Researcher: The binder covers a mostly helical surface on the C-terminal domain of a Halobacteriaceae NifU protein, from the NIF system for FeS cluster assembly. The design is a 94-residue minibinder.

Target: MSADNSERPTGDVDPERDLTERVETFLARNFPQIQLHGGTAGVEGVDAESGEVWLALGGACSGCGISPMTVGAIQSRLPQEVPEISTVHVDAGGTGGHF

Starting binder: SNPLAEFLKSFYKDLRDIIEVLKKEEKEEEKLEIWRNFAIDFVEVAHKYMSAEEMERLLLDVIENEASKVFSKSLAERMRKVVKEVIEEWKARQ

Predicted complex (target, then binder):
């Protein structure tokens, strides 16, 4: 009886959707410079059981990569702001969202 | 090769971006909040390379050398107060 309520939380939110939303809010509030160059900051995945999150950070233009300081700050502050998260994996390529 | 030098390159790249974000923000209170978050992000990483006093000095020097040339004297002074608050709050958590 574990598959019910997958589309409608009833006070027990979907932990991975909740974490994803909180991480996205953290990134938007604390790193507005990512969007300055048309870049992207997104959650690639979350494992609520392990507390792991995978982030894709990148700019839309050549040379707009995410700096090591920004990556380090995210990795330090995100677990402080979202305690359920213990490990932050960041892919910070120059055009991380580009295919 | 020099970790401090690589960190400082990263810091100044982010600083240039943050100044552009600040210039686009119309409300002074929002500028100060963005600056505060940047200062917090800086100290969370920079403490590995420098003391609290060195971190404070670098941020204050940045305001004098960069921000004061772009923003009003009043805003620059408020930015300095933010730096002092961030440093004191970080020290209290240590």
């Amino acid at each position: 009886m574990s598959a019910d309520n997958s589309e409608r939380p009833t006070g027990d939110v979907d932990p991975e959707r909740d974490l994803t939303e909180r991480v996205e809010t953290f990134l938007a509030r604390n790193f507005p410079q990512i969007q300055l160059h048309g870049g992207t900051a997104g959650v690639e995945g979350v494992d609520a059981e392990s507390g792991e999150v995978w982030l894709a950070l990148g700019g839309a233009c050549s040379g707009c990569g995410i700096s090591p300081m920004t990556v380090g700050a995210i990795q330090s502050r995100l677990p402080q702001e979202v305690p359920e998260i213990s490990t932050v994996h960041v892919d910070a390529g120059g055009t991380g969202g580009h295919f | 090769s020099n970790p401090l030098a690589e960190f400082l390159k990263s810091f100044y790249k982010d600083l240039r971006d943050i100044i552009e974000v600040l210039k686009k923000e119309e409300k002074e209170e929002e500028k100060l909040e963005i600056w505060r978050n940047f200062a917090i992000d800086f100290v969370e990483v920079a403490h590995k390379y420098m003391s609290a006093e060195e971190m404070e000095r670098l941020l204050l020097d940045v305001i004098e050398n960069e921000a004061s040339k772009v923003f009003s004297k009043s805003l620059a002074e408020r930015m300095r107060k933010v730096v002092k608050e961030v440093i004191e709050e970080w020290k209290a958590r240590q």

How do they meet?

Modeller: Binder helices 1 and 2 surround target M69 with F7, F11, F38, F42 and V45. Polar binder residues reach target S67, T70 and H37 from helix 1, and S76, R77 and Q80 from helix 2. Every structure and effect on binding here is computed, not measured.

Researcher: Would you expect I to D at binder position 18, with F to Y at 42, to destabilise the complex?

Modeller: Yes, severely, in the prediction. In the parent, I18 in helix 1 rests against target Q33, and F42 in helix 2 against M69. The mutant has no reliable pose, but burying a charge or hydroxyl could be costly. The parent stays.

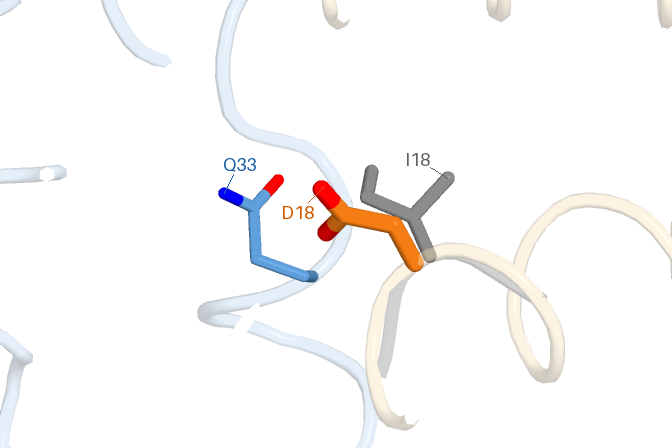
I to D at 18 near target Q33, overlaid on the parent's pose, with the old side chain gray, the new orange and target residues blue. In every panel, a dashed line is a polar contact in that particular model; the text counts only contacts that most of the models share.

Researcher: Does D to P at 17, with E to T at 44, make the binder stick better?

Modeller: No, predicted binding is far worse. D17 hydrogen-bonds to target H37 and touches L36, while E44 bonds to target S76 and Q80. The mutant's placement is uncertain, but proline probably disrupts helix 1, and threonine has less reach than glutamate.

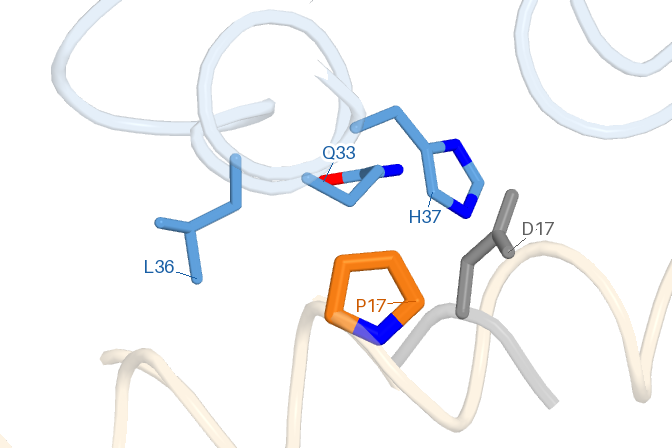
D to P at 17, with target Q33, L36 and H37.

Researcher: Does F to H at 7, with N to Y at 37, damage the interface?

Modeller: Yes, binding likely suffers badly. F7 lies against target M69, and N37 in helix 2 only grazes target R29, N30 and R77. No dependable pose emerges; histidine may be too polar, or tyrosine too bulky.

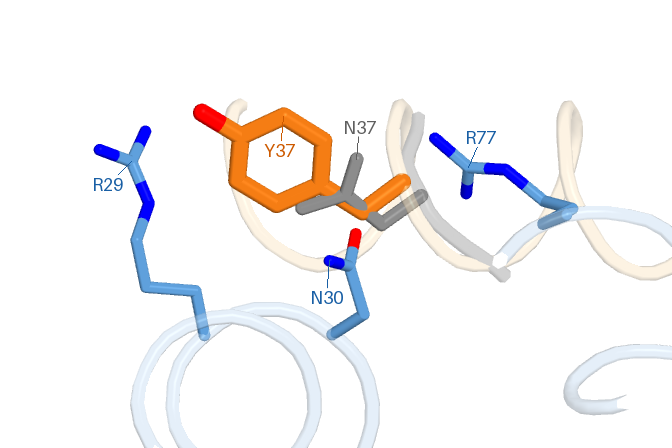
N to Y at 37, overlaid on the parent's pose, with target R29, N30 and R77.

Researcher: What verdict would you give D to E at 17, with E to P at 44?

Modeller: Very unfavourable; predicted binding plunges. The new contacts are unclear. Glutamate keeps the charge facing target H37, whereas proline cannot make the side-chain bonds to target S76 and Q80 and may kink helix 2. That makes proline the likelier culprit.

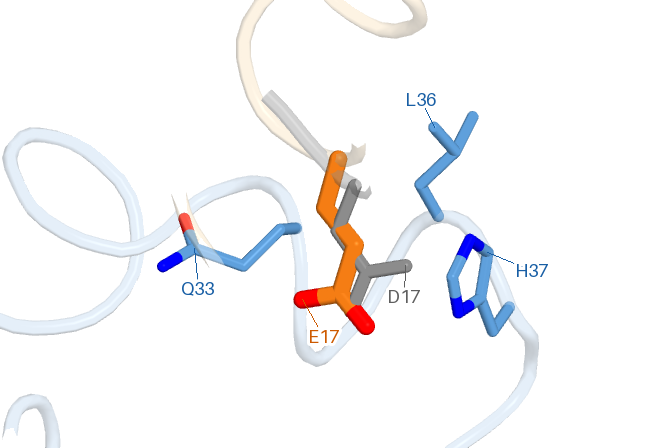
D to E at 17, with target Q33, L36 and H37.

Researcher: How does binding shift with F to L at 7 and D to E at 41?

Modeller: It is predicted to shift downward. D41 sits against target F31 and A73 and forms a salt bridge with R77. The mutant cannot be placed with confidence, but glutamate may be too long there, or leucine may cover less of target M69.

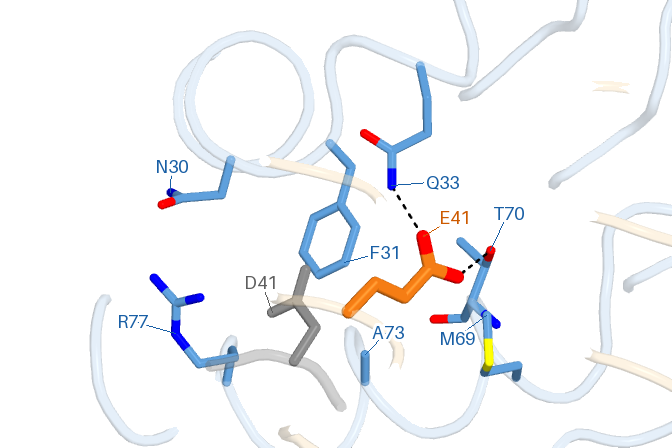
D to E at 41, with target residues including F31, A73 and R77.

Researcher: Would I to F at 34, with N to D at 37, destabilise the complex?

Modeller: Yes, it is likely much less stable. Both helix 2 residues make only glancing contact, I34 with target P32 and N37 around target N30. With no trustworthy mutant pose, the contacts don't explain the loss.

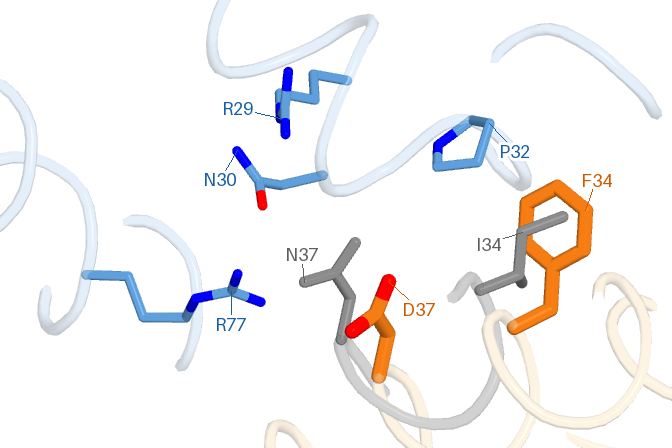
N to D at 37 and I to F at 34, with target R29, N30, P32 and R77.

Researcher: Does D to N at 41, with F to G at 42, improve binding?

Modeller: Yes, it is predicted to. N41 stays against target F31 and A73, swaps the R77 salt bridge for a hydrogen bond and adds one to the N30 backbone. G42 nearly loses contact with target M69, while binder S10 now packs against it. A neutral amide may suit this partly nonpolar spot, or removing the ring may relieve crowding. This mutant becomes the parent.

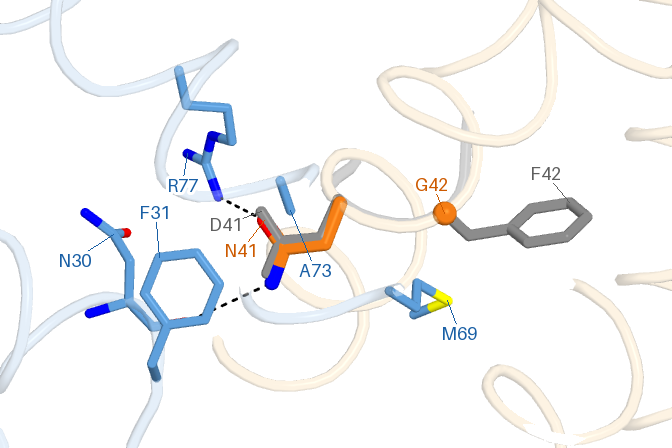
D to N at 41 and F to G at 42, with target N30, F31, M69, A73 and R77.

Researcher: Does I to K at 34, with N to L at 37, damage the interface?

Modeller: No, binding likely benefits. K34 packs against target P32, which isoleucine only brushed. N37 hydrogen-bonds to target N30 and R77 in the parent; L37 instead leans on R29 and N30, and binder N41 gains a bond to the N30 side chain. Closer packing may outweigh the lost bonds, though neither substitution can take sole credit. Both carry forward into the new parent.

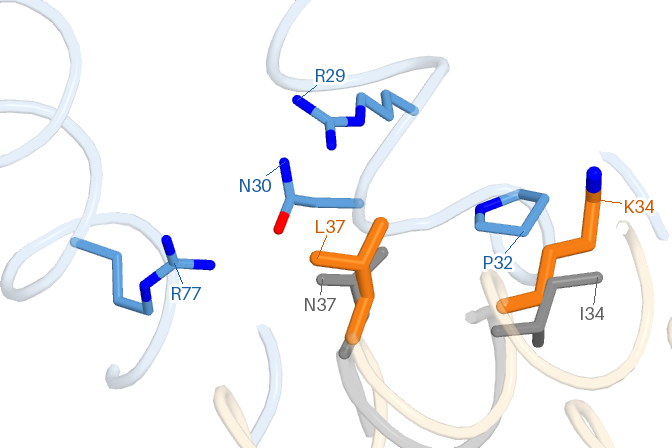
N to L at 37 and I to K at 34, with target R29, N30, P32 and R77.

Researcher: What is your verdict on S to L at 10, with E to Y at 44?

Modeller: Strongly unfavourable in the model. S10 hydrogen-bonds to target S67 and the M69 backbone, which leucine's side chain cannot do. Tyrosine may fit poorly where E44 meets target S76 and Q80, though the mutant's pose is unresolved.

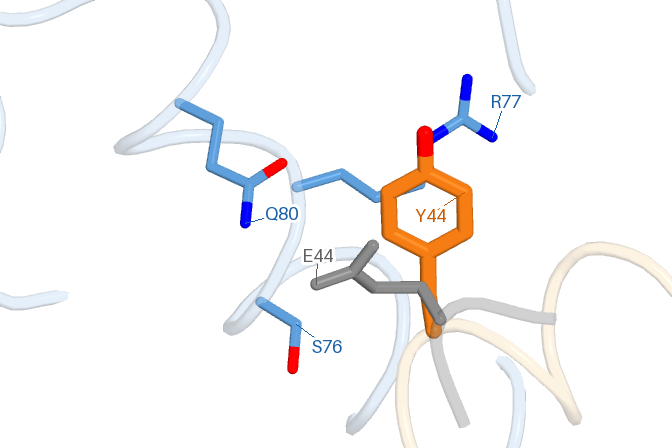
E to Y at 44, with target S76, R77 and Q80.

Researcher: How does binding shift with L to N at 37 and N to D at 41?

Modeller: Sharply downward, by prediction. Restoring these starting residues leaves no convincing pose. It presumably sacrifices leucine's packing on target R29 and the amide that bonds to target N30. An opposite charge beside target R77 seems insufficient.

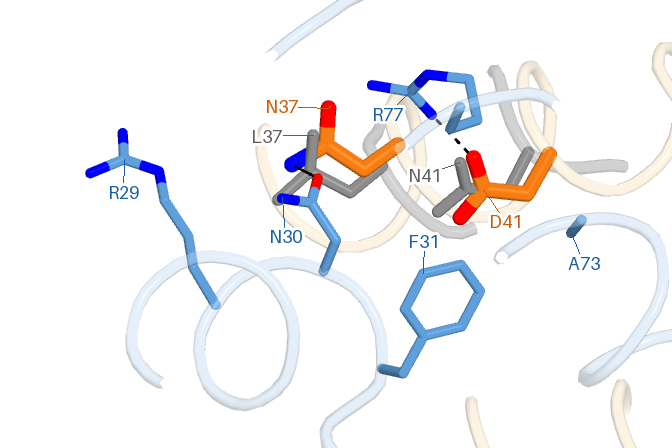
N to D at 41 and L to N at 37, with target R29, N30, F31, A73 and R77.

Researcher: Would V to F at 21, with E to T at 44, destabilise the complex?

Modeller: Yes, the expected loss is large. F21 in helix 1 keeps valine's contact with target P32 but loses Q33. T44 still touches target R77 but no longer bonds to S76 or Q80, probably being too short. Binder D17 also leaves target L36, and N41 loses its bond to target N30.

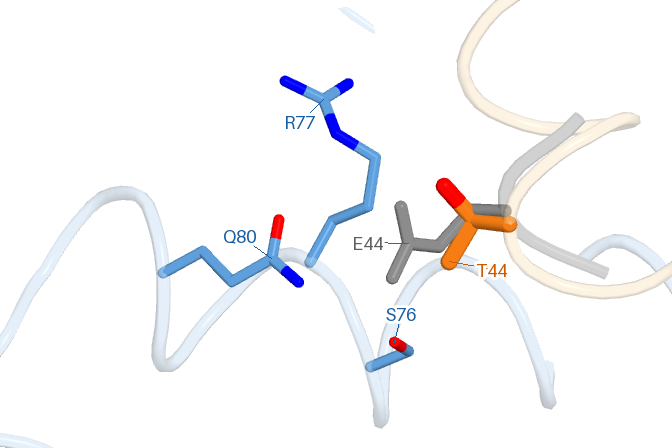
E to T at 44, with target S76, R77 and Q80.

Researcher: Does D to M at 14, with L to A at 37, tighten binding?

Modeller: No, modelled binding is much weaker. M14 in helix 1 touches target S67, M69 and T70 but loses aspartate's hydrogen bonds to S67 and T70, hydroxyls that likely need a polar partner. A37 keeps target N30 but loses R29, and binder S10 drops its bond to the target M69 backbone.

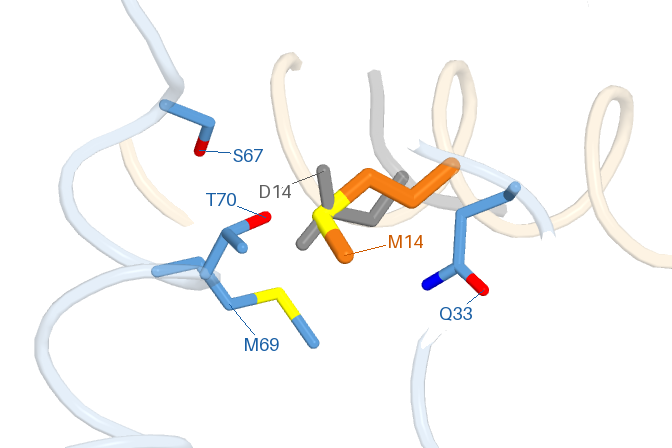
D to M at 14, with target Q33, S67, M69 and T70.

Researcher: Does L to F at 37, with F to Y at 38, harm the interface?

Modeller: Yes, likely a great deal. The mutant has no settled pose. A ring may crowd leucine's place on target R29 and N30, or the added hydroxyl may sit badly where F38 meets target M69.

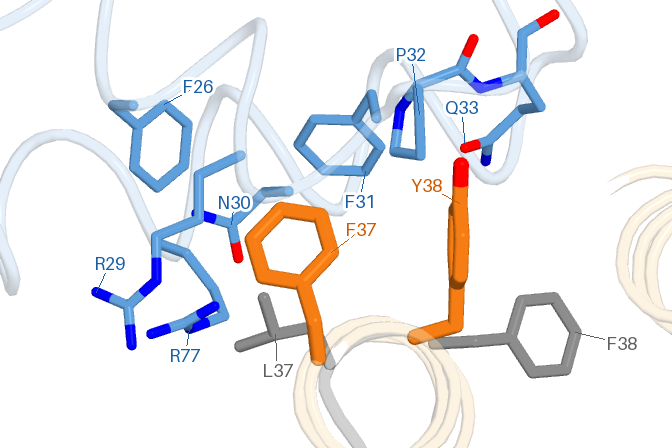
L to F at 37 and F to Y at 38, overlaid on the parent's pose, with target residues including R29, N30 and P32.

Researcher: How would you judge L to N at 37, with S to K at 74?

Modeller: Unfavourable; predicted binding falls steeply. N37 hydrogen-bonds to target N30 and the R29 backbone, but the packing on R29 goes, as does binder N41's bond to N30. Position 74, in helix 4, makes no lasting target contact either way, so losing leucine is the likelier cause.

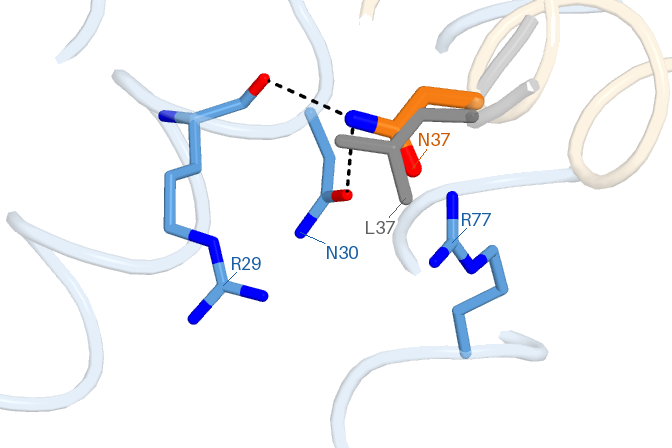
L to N at 37, with target R29, N30 and R77.

Researcher: Which way does binding move with F to V at 7 and V to Q at 21?

Modeller: Far downward, the model suggests. No pose is secure, but valine may fall short of target M69, and glutamine puts a longer, polar group where V21 nestles against target P32 and Q33.

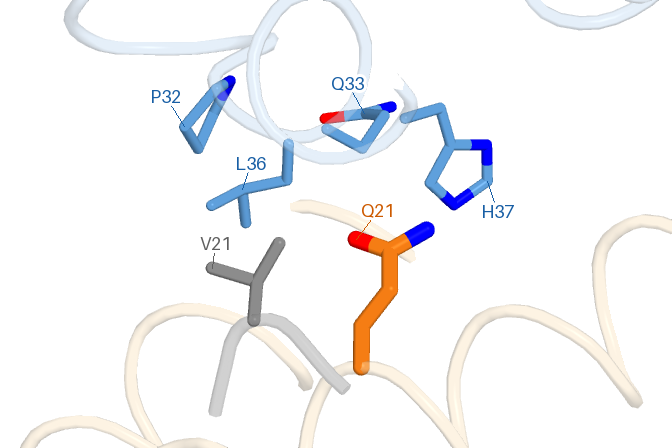
V to Q at 21, with target P32, Q33, L36 and H37.

Researcher: Would E to A at 20, with L to M at 37, destabilise the complex?

Modeller: Yes, it is likely destabilised. A20 in helix 1 hardly reaches target L36, where glutamate rests. M37 keeps target N30 but loses R29, and binder N41 bonds to the N30 backbone instead of its side chain. Leucine's branched shape may matter as well as its hydrophobicity.

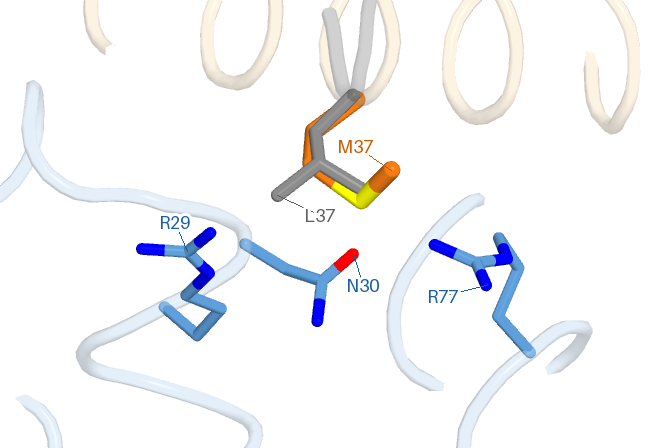
L to M at 37, with target R29, N30 and R77.

Researcher: Does F to I at 11, with V to L at 45, make the binder hold better?

Modeller: No, it is predicted to hold far worse. Both positions still touch target M69, but L45 keeps G72 while losing A73, and binder S10 loses its bond to target S67. The altered shapes may shift how the helices sit.

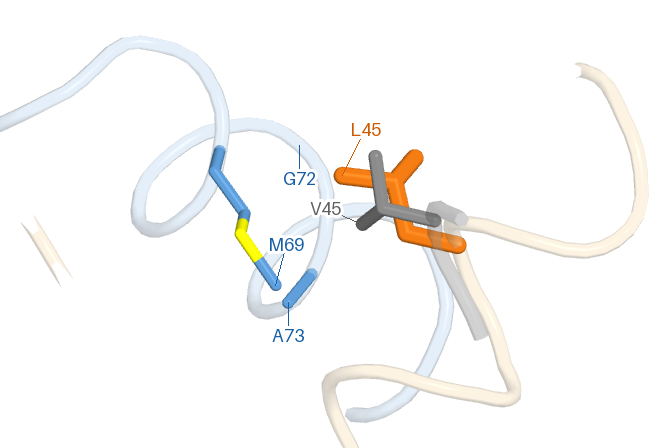
V to L at 45, with target M69, G72 and A73.

Researcher: Does F to L at 38, with V to G at 45, damage the interface?

Modeller: Yes, binding likely suffers heavily. L38 touches target P32 instead of M69, and G45 only skims M69 and A73. Binder Y49 now reaches target M69, but S10 and D14 lose their bonds to target S67. Thinner packing probably unsettles those polar contacts too.

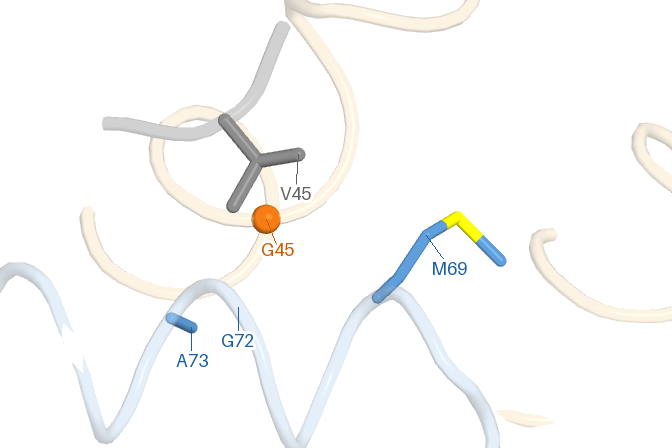
V to G at 45, with target M69, G72 and A73.

Researcher: Which design comes out best overall?

Modeller: The parent with K34, L37, N41 and G42. It has a confidently modelled interface and is predicted to bind far better than the start.

Final binder: SNPLAEFLKSFYKDLRDIIEVLKKEEKEEEKLEKWRLFAINGVEVAHKYMSAEEMERLLLDVIENEASKVFSKSLAERMRKVVKEVIEEWKARQ

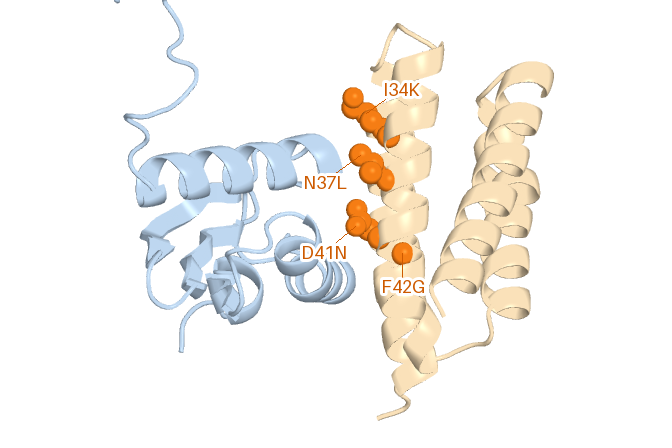
The final complex, target pale blue and binder pale orange, with side chains changed from the start as orange spheres.

Researcher: What does this target want from a binder?

Modeller: The predictions favour hydrophobic cover for target M69 from binder F7, F11, F38 and V45, while position 42 can be glycine alongside N41. They favour short polar residues at 10 and 14 for target S67 and T70, aspartate at 17 for target H37, and glutamate's reach at 44 for target S76 and Q80. Around target R29 to Q33, they prefer valine at 21, lysine at 34, leucine at 37 and asparagine at 41, bridging target N30 and R77.

Because the substitutions come in pairs, each preference is an inference. The predictions argue against prolines in the contact helices, rings at 21 or 37, resizing V45, and stripping hydrogen-bonding groups from 10, 14 or 44.